# Binder edits against an Arcticibacter DinB-like protein

A glycine stands out in the last helix of this DinB-like domain-containing protein from Arcticibacter: it has no side chain, yet its neighbours are bulky leucine and tyrosine. All structures and binding outcomes here are computed rather than measured.

Target: MEKTFYTIKITRENFLKLISDLSIESLNEIPAGFKNNIIWNLGHIIASQQIICYEFTGNTPLIESQQISNYRNGTKPENFINSDELEVMKSNLLSTIDRTEIDLRNDLFEAFKPKLLQFGLKLENVKDAINYVPIHDAIHLGYSLALKRMINH

Starting binder: PSALEAFLEILLFFDQYFRRYFANNGGSPESREIAKKAMKKIEKLYKEMAAKGNDKAFDFDFDF

Predicted starting complex, target first:
């Protein structure tokens, strides 16, 4: 799993680089043709990883339950997110991955509730979930690149 | 740029990212299959957006 965790961290560092030159106002903007903003995509990749690794194994997520409920699949931006809230999210982006790697080594993830994803992929164990994370992160990084294009022209 | 042009950037990002990721990291057959299915879904969303025009929000929501 070491290569997978490395790829997740690199992808998430690239997400931080993407947002590093954007104002808090720009990060909250929902451009024409889109249903969400960059800050929602940031919160969503954090929440998604916590759900499929921790909730699906019967463990308490590392982040506040409100962050799960605000950013899980099917949600959208409803409130302006300020700079202090953003800094918490940026910190969580990498720290949750570092902790997940530790928790995997310590055999925290003993059970898994199997899930069938919408494109026919079945997650049967936590390693399947971890292997999915870099793909899901990359999808939302690409989506956020498109959002940035719309707000920077 | 239009929403359609911005969505093309997602497709180009995916092509480059997944080629480099799986070539360099030795991704499992299962990981490569996931990437192919994700790419096909994004291509389908692009075609749907192109058919509906640039004034519609697209629904880009993978499970989790």
């Amino acid at each position: 799993m070491e290569k997978t965790f490395y790829t997740i961290k690199i992808t998430r560092e690239n997400f931080l680089k993407l947002i590093s030159d954007l104002s808090i106002e720009s990060l909250n903007e929902i451009p024409a043709g889109f249903k969400n903003n960059i800050i929602w995509n940031l919160g969503h990749i954090i929440a998604s990883q916590q759900i499929i690794c921790y909730e699906f194994t019967g463990n308490t997520p590392l982040i506040e339950s409100q962050q799960i409920s605000n950013y899980r699949n099917g949600t959208k931006p409803e409130n302006f997110i300020n700079s202090d809230e953003l800094e918490v999210m940026k910190s969580n982006l990498l720290s949750t991955i570092d902790r997940t790697e530790i928790d995997l080594r310590n055999d925290l993830f003993e059970a898994f509730k199997p899930k069938l994803l919408q494109f026919g992929l079945k997650l049967e164990n936590v390693k399947d979930a971890i292997n999915y994370v870099p793909i899901h992160d990359a999808i939302h990084l690409g989506y956020s690149l498109a959002l940035k294009r719309m707000i920077n022209h | 740029p239009s929403a359609l042009e911005a969505f093309l950037e997602i497709l180009l990002f995916f092509d480059q990212y997944f080629r480099r990721y799986f070539a360099n990291n030795g991704g499992s057959p299962e990981s490569r299959e996931i990437a192919k299915k994700a790419m096909k879904k994004i291509e389908k969303l692009y075609k749907e957006m192109a058919a509906k025009g640039n004034d519609k929000a697209f629904d880009f929501d993978f499970d989790f």

The 64-residue minibinder lays its first helix across that glycine, target G142. Its second helix meets target F119 and L121, and its tail reaches target H44, S48 and H136.

## A6R, K56V and A57L

Carrying A6R, K56V and A57L, the binder is predicted to interact more weakly than the starting design. Binder A6 originally nestles against target A146 and M150, while in the tail K56 grazes target G33 and A57 meets target K35. The variant has no reliable pose, but arginine may be too bulky for alanine's place.

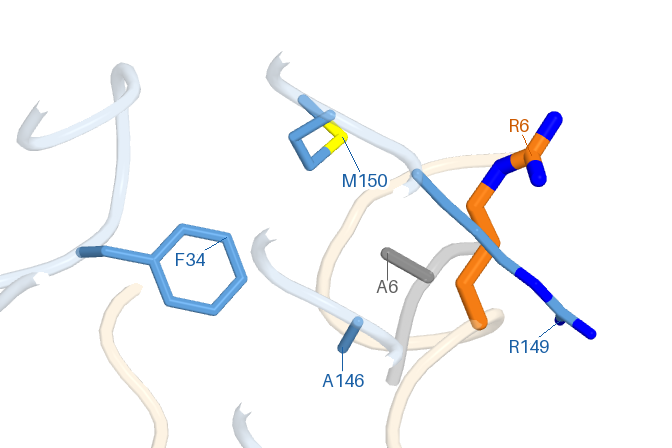
A6R beside target F34, A146, R149 and M150, with the old side chain gray, the new one orange and target residues blue. Only one of the repeated predictions is pictured each time, with dashes for its possible hydrogen bonds; a bond that most other predictions lack is treated as absent in the text.

## K41Q, D63N and F64M

In the computational screen, K41Q, D63N and F64M leave predicted binding about unchanged, so they are not kept. Binder Q41, in the second helix, gains contact with target F119. The tail rearranges: N63 trades target L117, Q118 and Y132 for N73, and M64 loses phenylalanine's contacts with target I51, I52 and F56. The original tail arrangement seems dispensable.

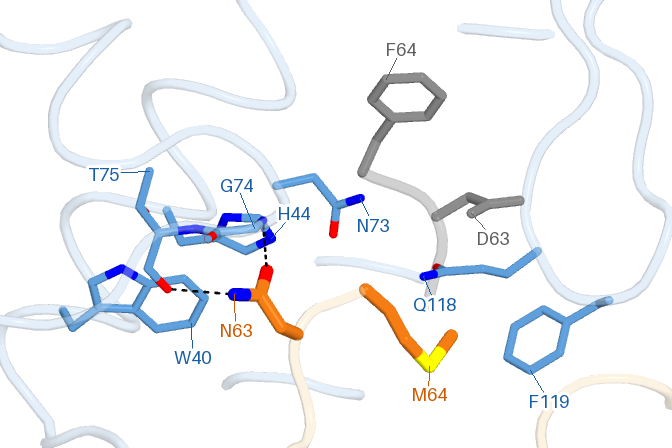
F64M and D63N near target H44, N73 and Q118, with the old binder laid onto the new pose.

## Y17F, Y21E and F60L

Versus the running best, the Y17F, Y21E and F60L variant is predicted to be the weaker binder. Its placement is uncertain. Binder Y17 loses the hydroxyl available for hydrogen bonding to target T11. The other swaps remove the rings of Y21, against target T7, and F60, against target I139 and Y143. Any of these losses could contribute.

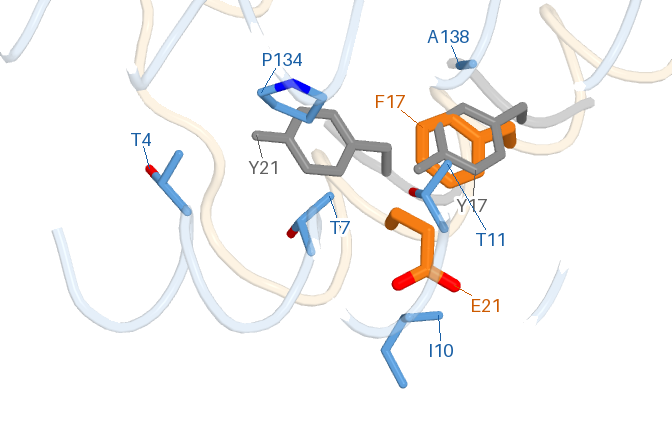
Y17F and Y21E near target T7, T11 and A138.

## F7H, E30K and F64V

Computationally, the binder carrying F7H, E30K and F64V binds more favorably, and it becomes the running best. Neither binder F7 nor E30 had a steady target contact. Now H7, in the first helix, meets target F34, and K30, in the second, forms salt bridges with target E124 and D128. Terminal V64 keeps contact with target I52 and gains a backbone hydrogen bond to target N73. Replacing an acid with a base beside two carboxylates is a plausible source of the gain, though no swap is isolated.

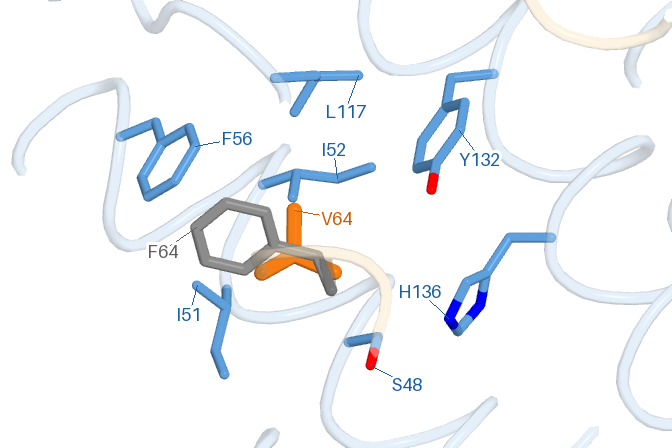
F64V among target S48, I51, I52 and F56.

## E9K, K30S and A57L

With E9K, K30S and A57L, the modelled interaction is far weaker than that of the running best. No dependable pose emerges. Binder K9 brings a positive charge where glutamate paired with target R149, and S30 cannot form lysine's salt bridges to target E124 and D128. Leucine also enlarges binder position 57, beside target G33 and F34. Undoing charge pairs on both helices probably contributes.

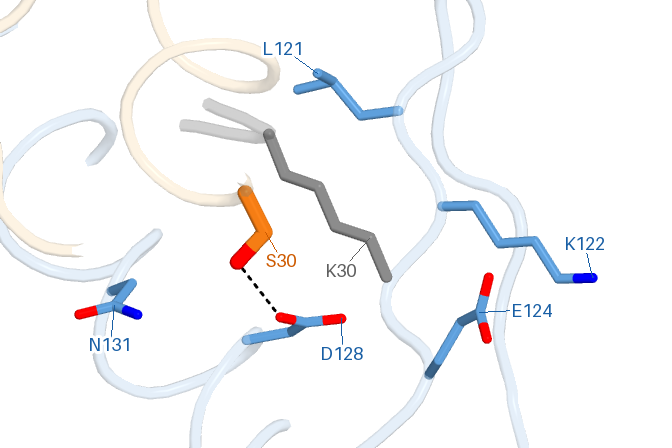
K30S near target E124 and D128.

## E9F, Y17W and A38N

The screen predicts that E9F, Y17W and A38N greatly weaken binding. Binder F9 cannot make a salt bridge with target R149, and W17 replaces the tyrosine bonded to target T11 with a larger, differently shaped ring. In the second helix, N38 puts an amide near nonpolar target F119 and I139. With the pose unresolved, these remain possible causes.

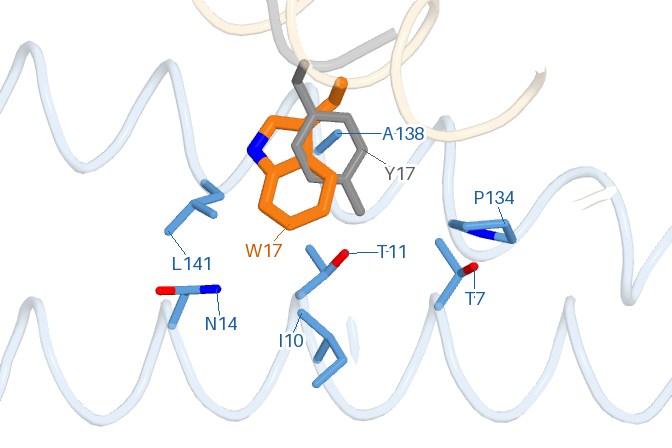
Y17W near target T7, T11 and A138.

## I10L, D55Y and F60H

Against the running best, the I10L, D55Y and F60H variant is predicted to bind less well. Binder L10 retains target G142 and Y143 but loses A146. In the tail, H60 leaves phenylalanine's site on target I139 and Y143 and only brushes target N73 and Q118. Binder Y55 remains as peripheral as the aspartate was. Poorer coverage of the target's last helix may explain the decline.

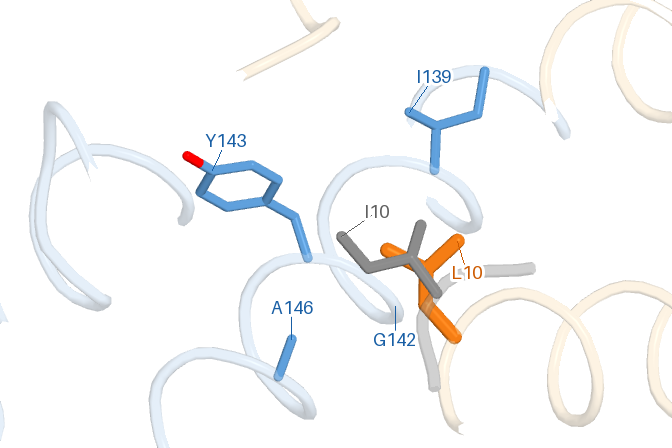
I10L beside target G142, Y143 and A146.

## I10D, Y21E and F62L

Computationally, the binder carrying I10D, Y21E and F62L compares very unfavorably with the running best. It finds no convincing pose. Binder D10 places a charge where isoleucine covered target G142, Y143 and A146, which is likely costly to bury. E21 removes the ring against target T7, and L62 shrinks the tail residue lying against target F119, H136 and I139.

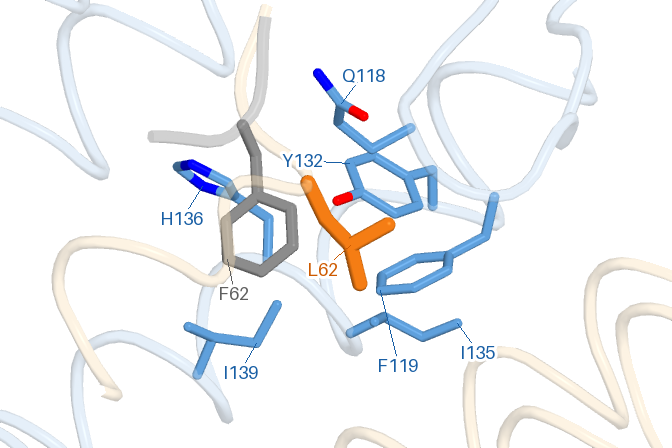
F62L near target F119, H136 and I139.

## F13L, D63E and V64L

Carrying F13L, D63E and V64L, the binder has a weaker predicted interaction. Binder F13 spans target A138, L141, G142 and L145, a surface leucine may cover less fully. The tail swaps lengthen binder D63, beside target Q118, and V64, beside target S48 and I52. The model cannot place the variant firmly enough to show their effects.

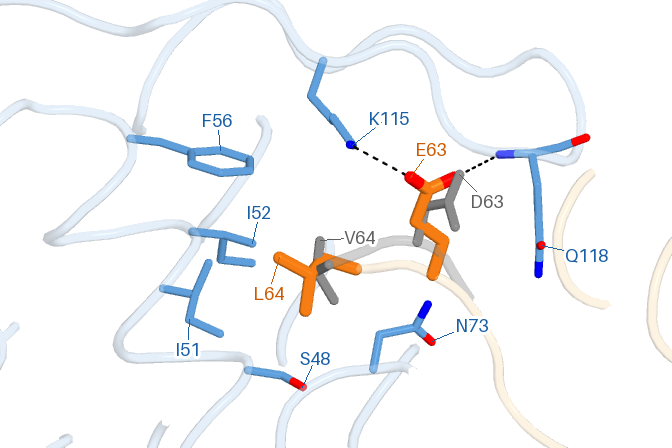
V64L and D63E near target S48, I52 and Q118.

## F13H, F18A and A35K

In the screen, F13H, F18A and A35K are predicted to weaken binding. Histidine makes binder position 13 more polar over target L141 and L145, and alanine removes the F18 ring from target I135 and A138. Binder K35, in the second helix, adds charge near target I135. The pose is uncertain, but each change seems ill suited to a nonpolar surface.

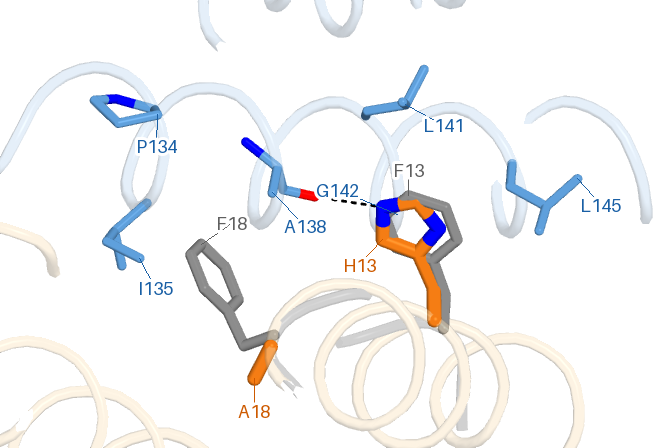
F13H and F18A near target I135, A138, L141 and L145.

## F13M, K41P and D63L

Versus the running best, the F13M, K41P and D63L variant is expected to bind more weakly. Flexible methionine replaces the binder's flat ring over target G142, and leucine replaces the tail aspartate beside target Q118. Proline may disrupt the second helix where binder K41 meets target F119. No trustworthy pose distinguishes these possibilities.

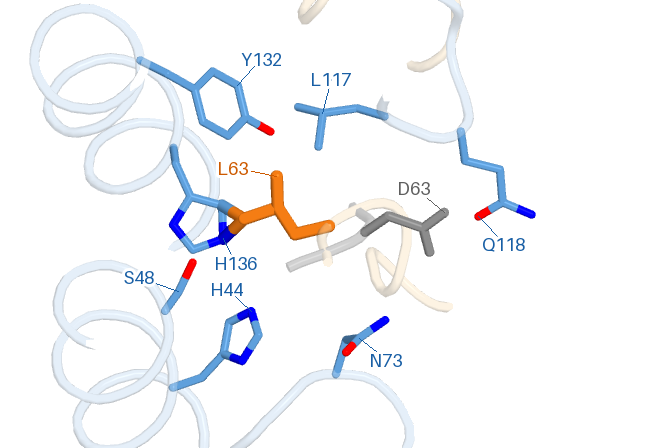
D63L near target H44, N73 and Q118.

## E9T, F13L and F18W

Computationally, the binder carrying E9T, F13L and F18W binds much less favorably, without a well-defined pose. All three swaps lie in its first helix. T9 removes the charge paired with target R149, L13 removes the ring over target G142, and W18 adds bulk beside target I135 and A138. Every design replacing binder E9 so far fares very poorly, suggesting that its salt bridge matters.

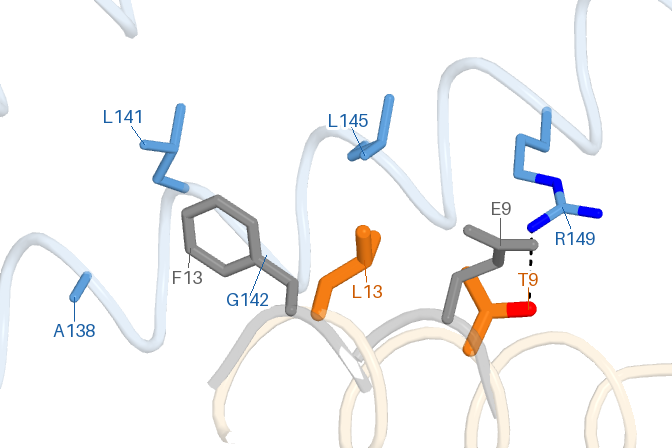
F13L and E9T near target L141, G142, L145 and R149.

## G27F, F58I and D59E

With G27F, F58I and D59E, the predicted interaction is far stronger, and this design becomes the running best. Binder G27, in the loop between the helices, had no steady contact, whereas F27 lies against target T4, T7 and P134. In the tail, I58 and E59 only graze target K35, and the salt bridge D59 made to it is gone. The new ring is the likeliest source of the gain because it covers additional surface, though it is not tested alone.

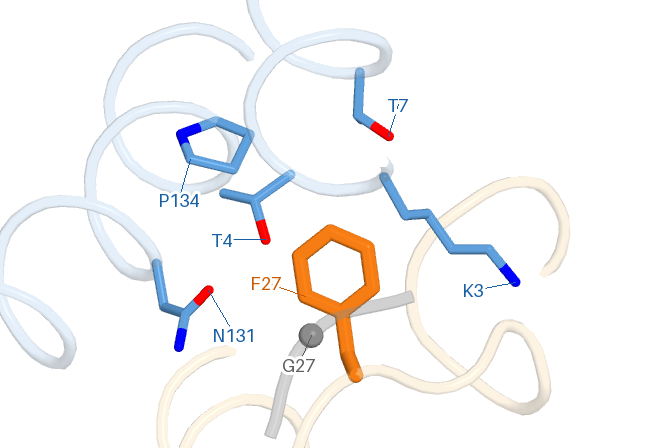
G27F beside target T4, T7 and P134.

## P1E, A3R and K37R

The screen predicts much weaker binding for P1E, A3R and K37R. Binder P1 rests against target R149 and H153, A3 sits near target F34 and M150, and K37 lies along target F119 and L121. Either arginine could crowd its site, but the variant has no reliable pose and the contacts do not explain so large a loss.

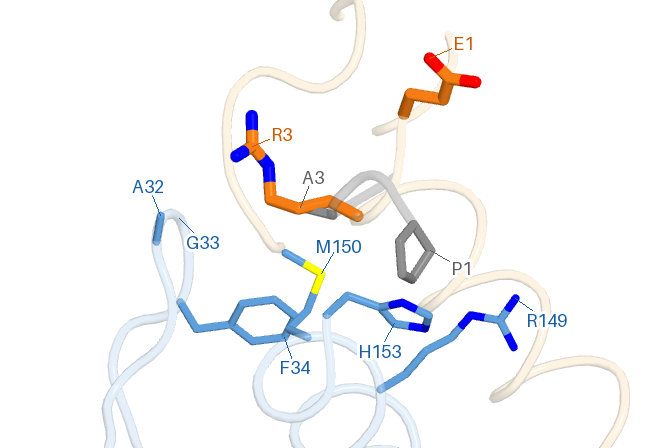
A3R and P1E near target F34, R149, M150 and H153.

## I10G, K56E and D63G

Relative to the running best, the I10G, K56E and D63G variant is expected to be a far weaker binder. Binder G10 loses target Y143 and A146 and scarcely reaches G142; glycine also tends to destabilize helices. By now binder D63 hydrogen bonds to target H44, S48 and H136, whereas G63 manages only a backbone bond to H136. Binder position 56 stays marginal beside target G33, so the glycines are the likelier causes.

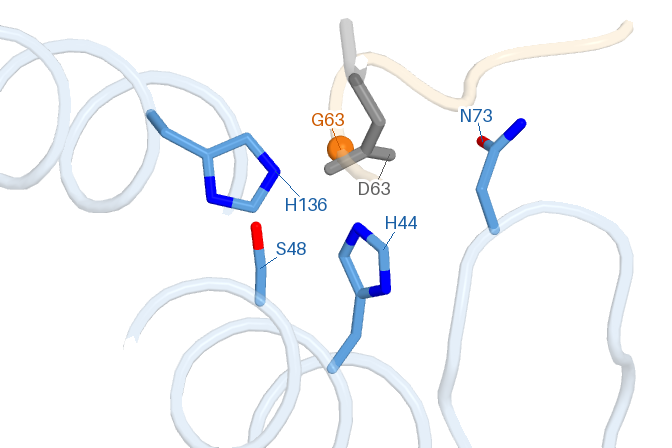
D63G near target H44, S48, N73 and H136.

## F13W, F27L and E59L

Computationally, the binder carrying F13W, F27L and E59L binds far less favorably. Binder W13 keeps target L141, G142 and L145 and adds A138. However, L27 gives up target T4, T7 and P134 for I135, and L59 loses the faint contact with target K35. Binder K30 also loses its salt bridge to target D128. The result fits an important role for F27, although tryptophan may also disturb the fit.

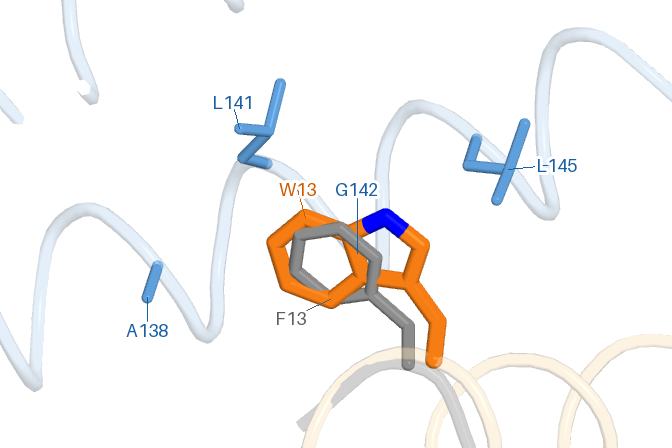
F13W over target A138, L141, G142 and L145.

## F18I, M39F and F60L

Carrying F18I, M39F and F60L, the binder forms a much weaker predicted interaction. Binder I18 gains target I135 where F18 no longer had a steady contact, and L60 keeps target I139 and Y143 while adding H140. Position 39, in the binder's second helix, has no steady target contact either way. These contacts do not explain the loss; altered packing within the binder is one possibility.

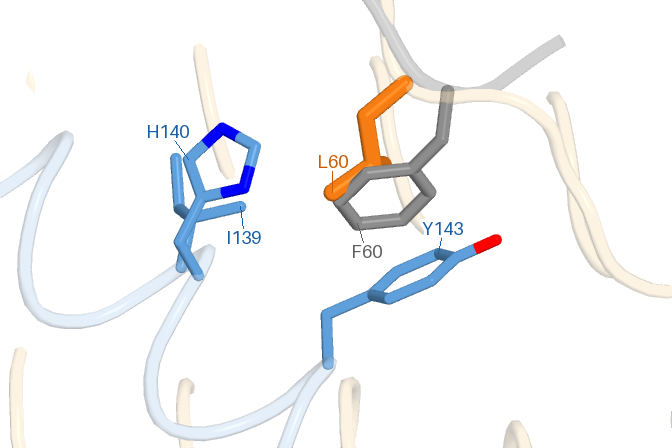
F60L beside target I139, H140 and Y143.

## The final design

The best design overall combines F7H, E30K and F64V with G27F, F58I and D59E. Its interface is confidently modelled, and its predicted binding is far better than at the start.

Final binder: PSALEAHLEILLFFDQYFRRYFANNGFSPKSREIAKKAMKKIEKLYKEMAAKGNDKAIEFDFDV

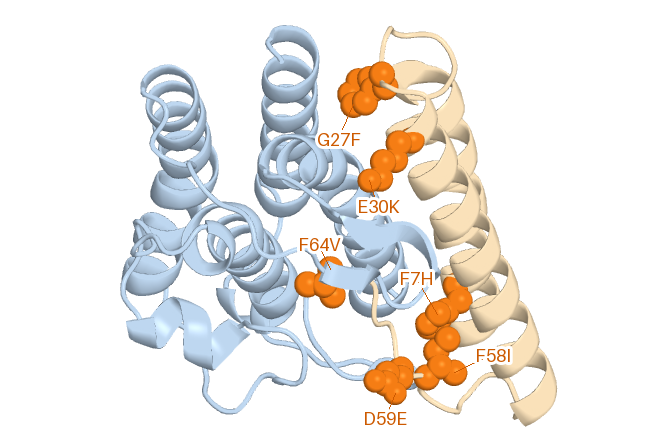
The final complex, with the target pale blue, the binder pale orange and side chains that differ from the start as orange spheres.

## What the predictions favor

Because swaps come in groups, these preferences are inferences. The predictions favor nonpolar coverage of the target's last helix: binder I10 over target G142, Y143 and A146, F13 over target L141 and L145, and F60 and F62 around target I139. At the edge of the site, they favor binder F27 against target T4, T7 and P134, with Y17 hydrogen bonding to target T11 and Y21 beside target T7.

Complementary charges flank this core: an acid at binder position 9 for target R149 and a base at position 30 for target E124 and D128. The tail's end is more adaptable, with aspartate or asparagine tolerated at 63 and valine retained at 64.

The predictions argue against removing those charge pairs, putting charge or glycine at binder position 10, and replacing the rings at 13, 17, 27 and 60. Bulky residues at the small binder positions 3, 6 and 57 also appear only in designs predicted to bind more weakly.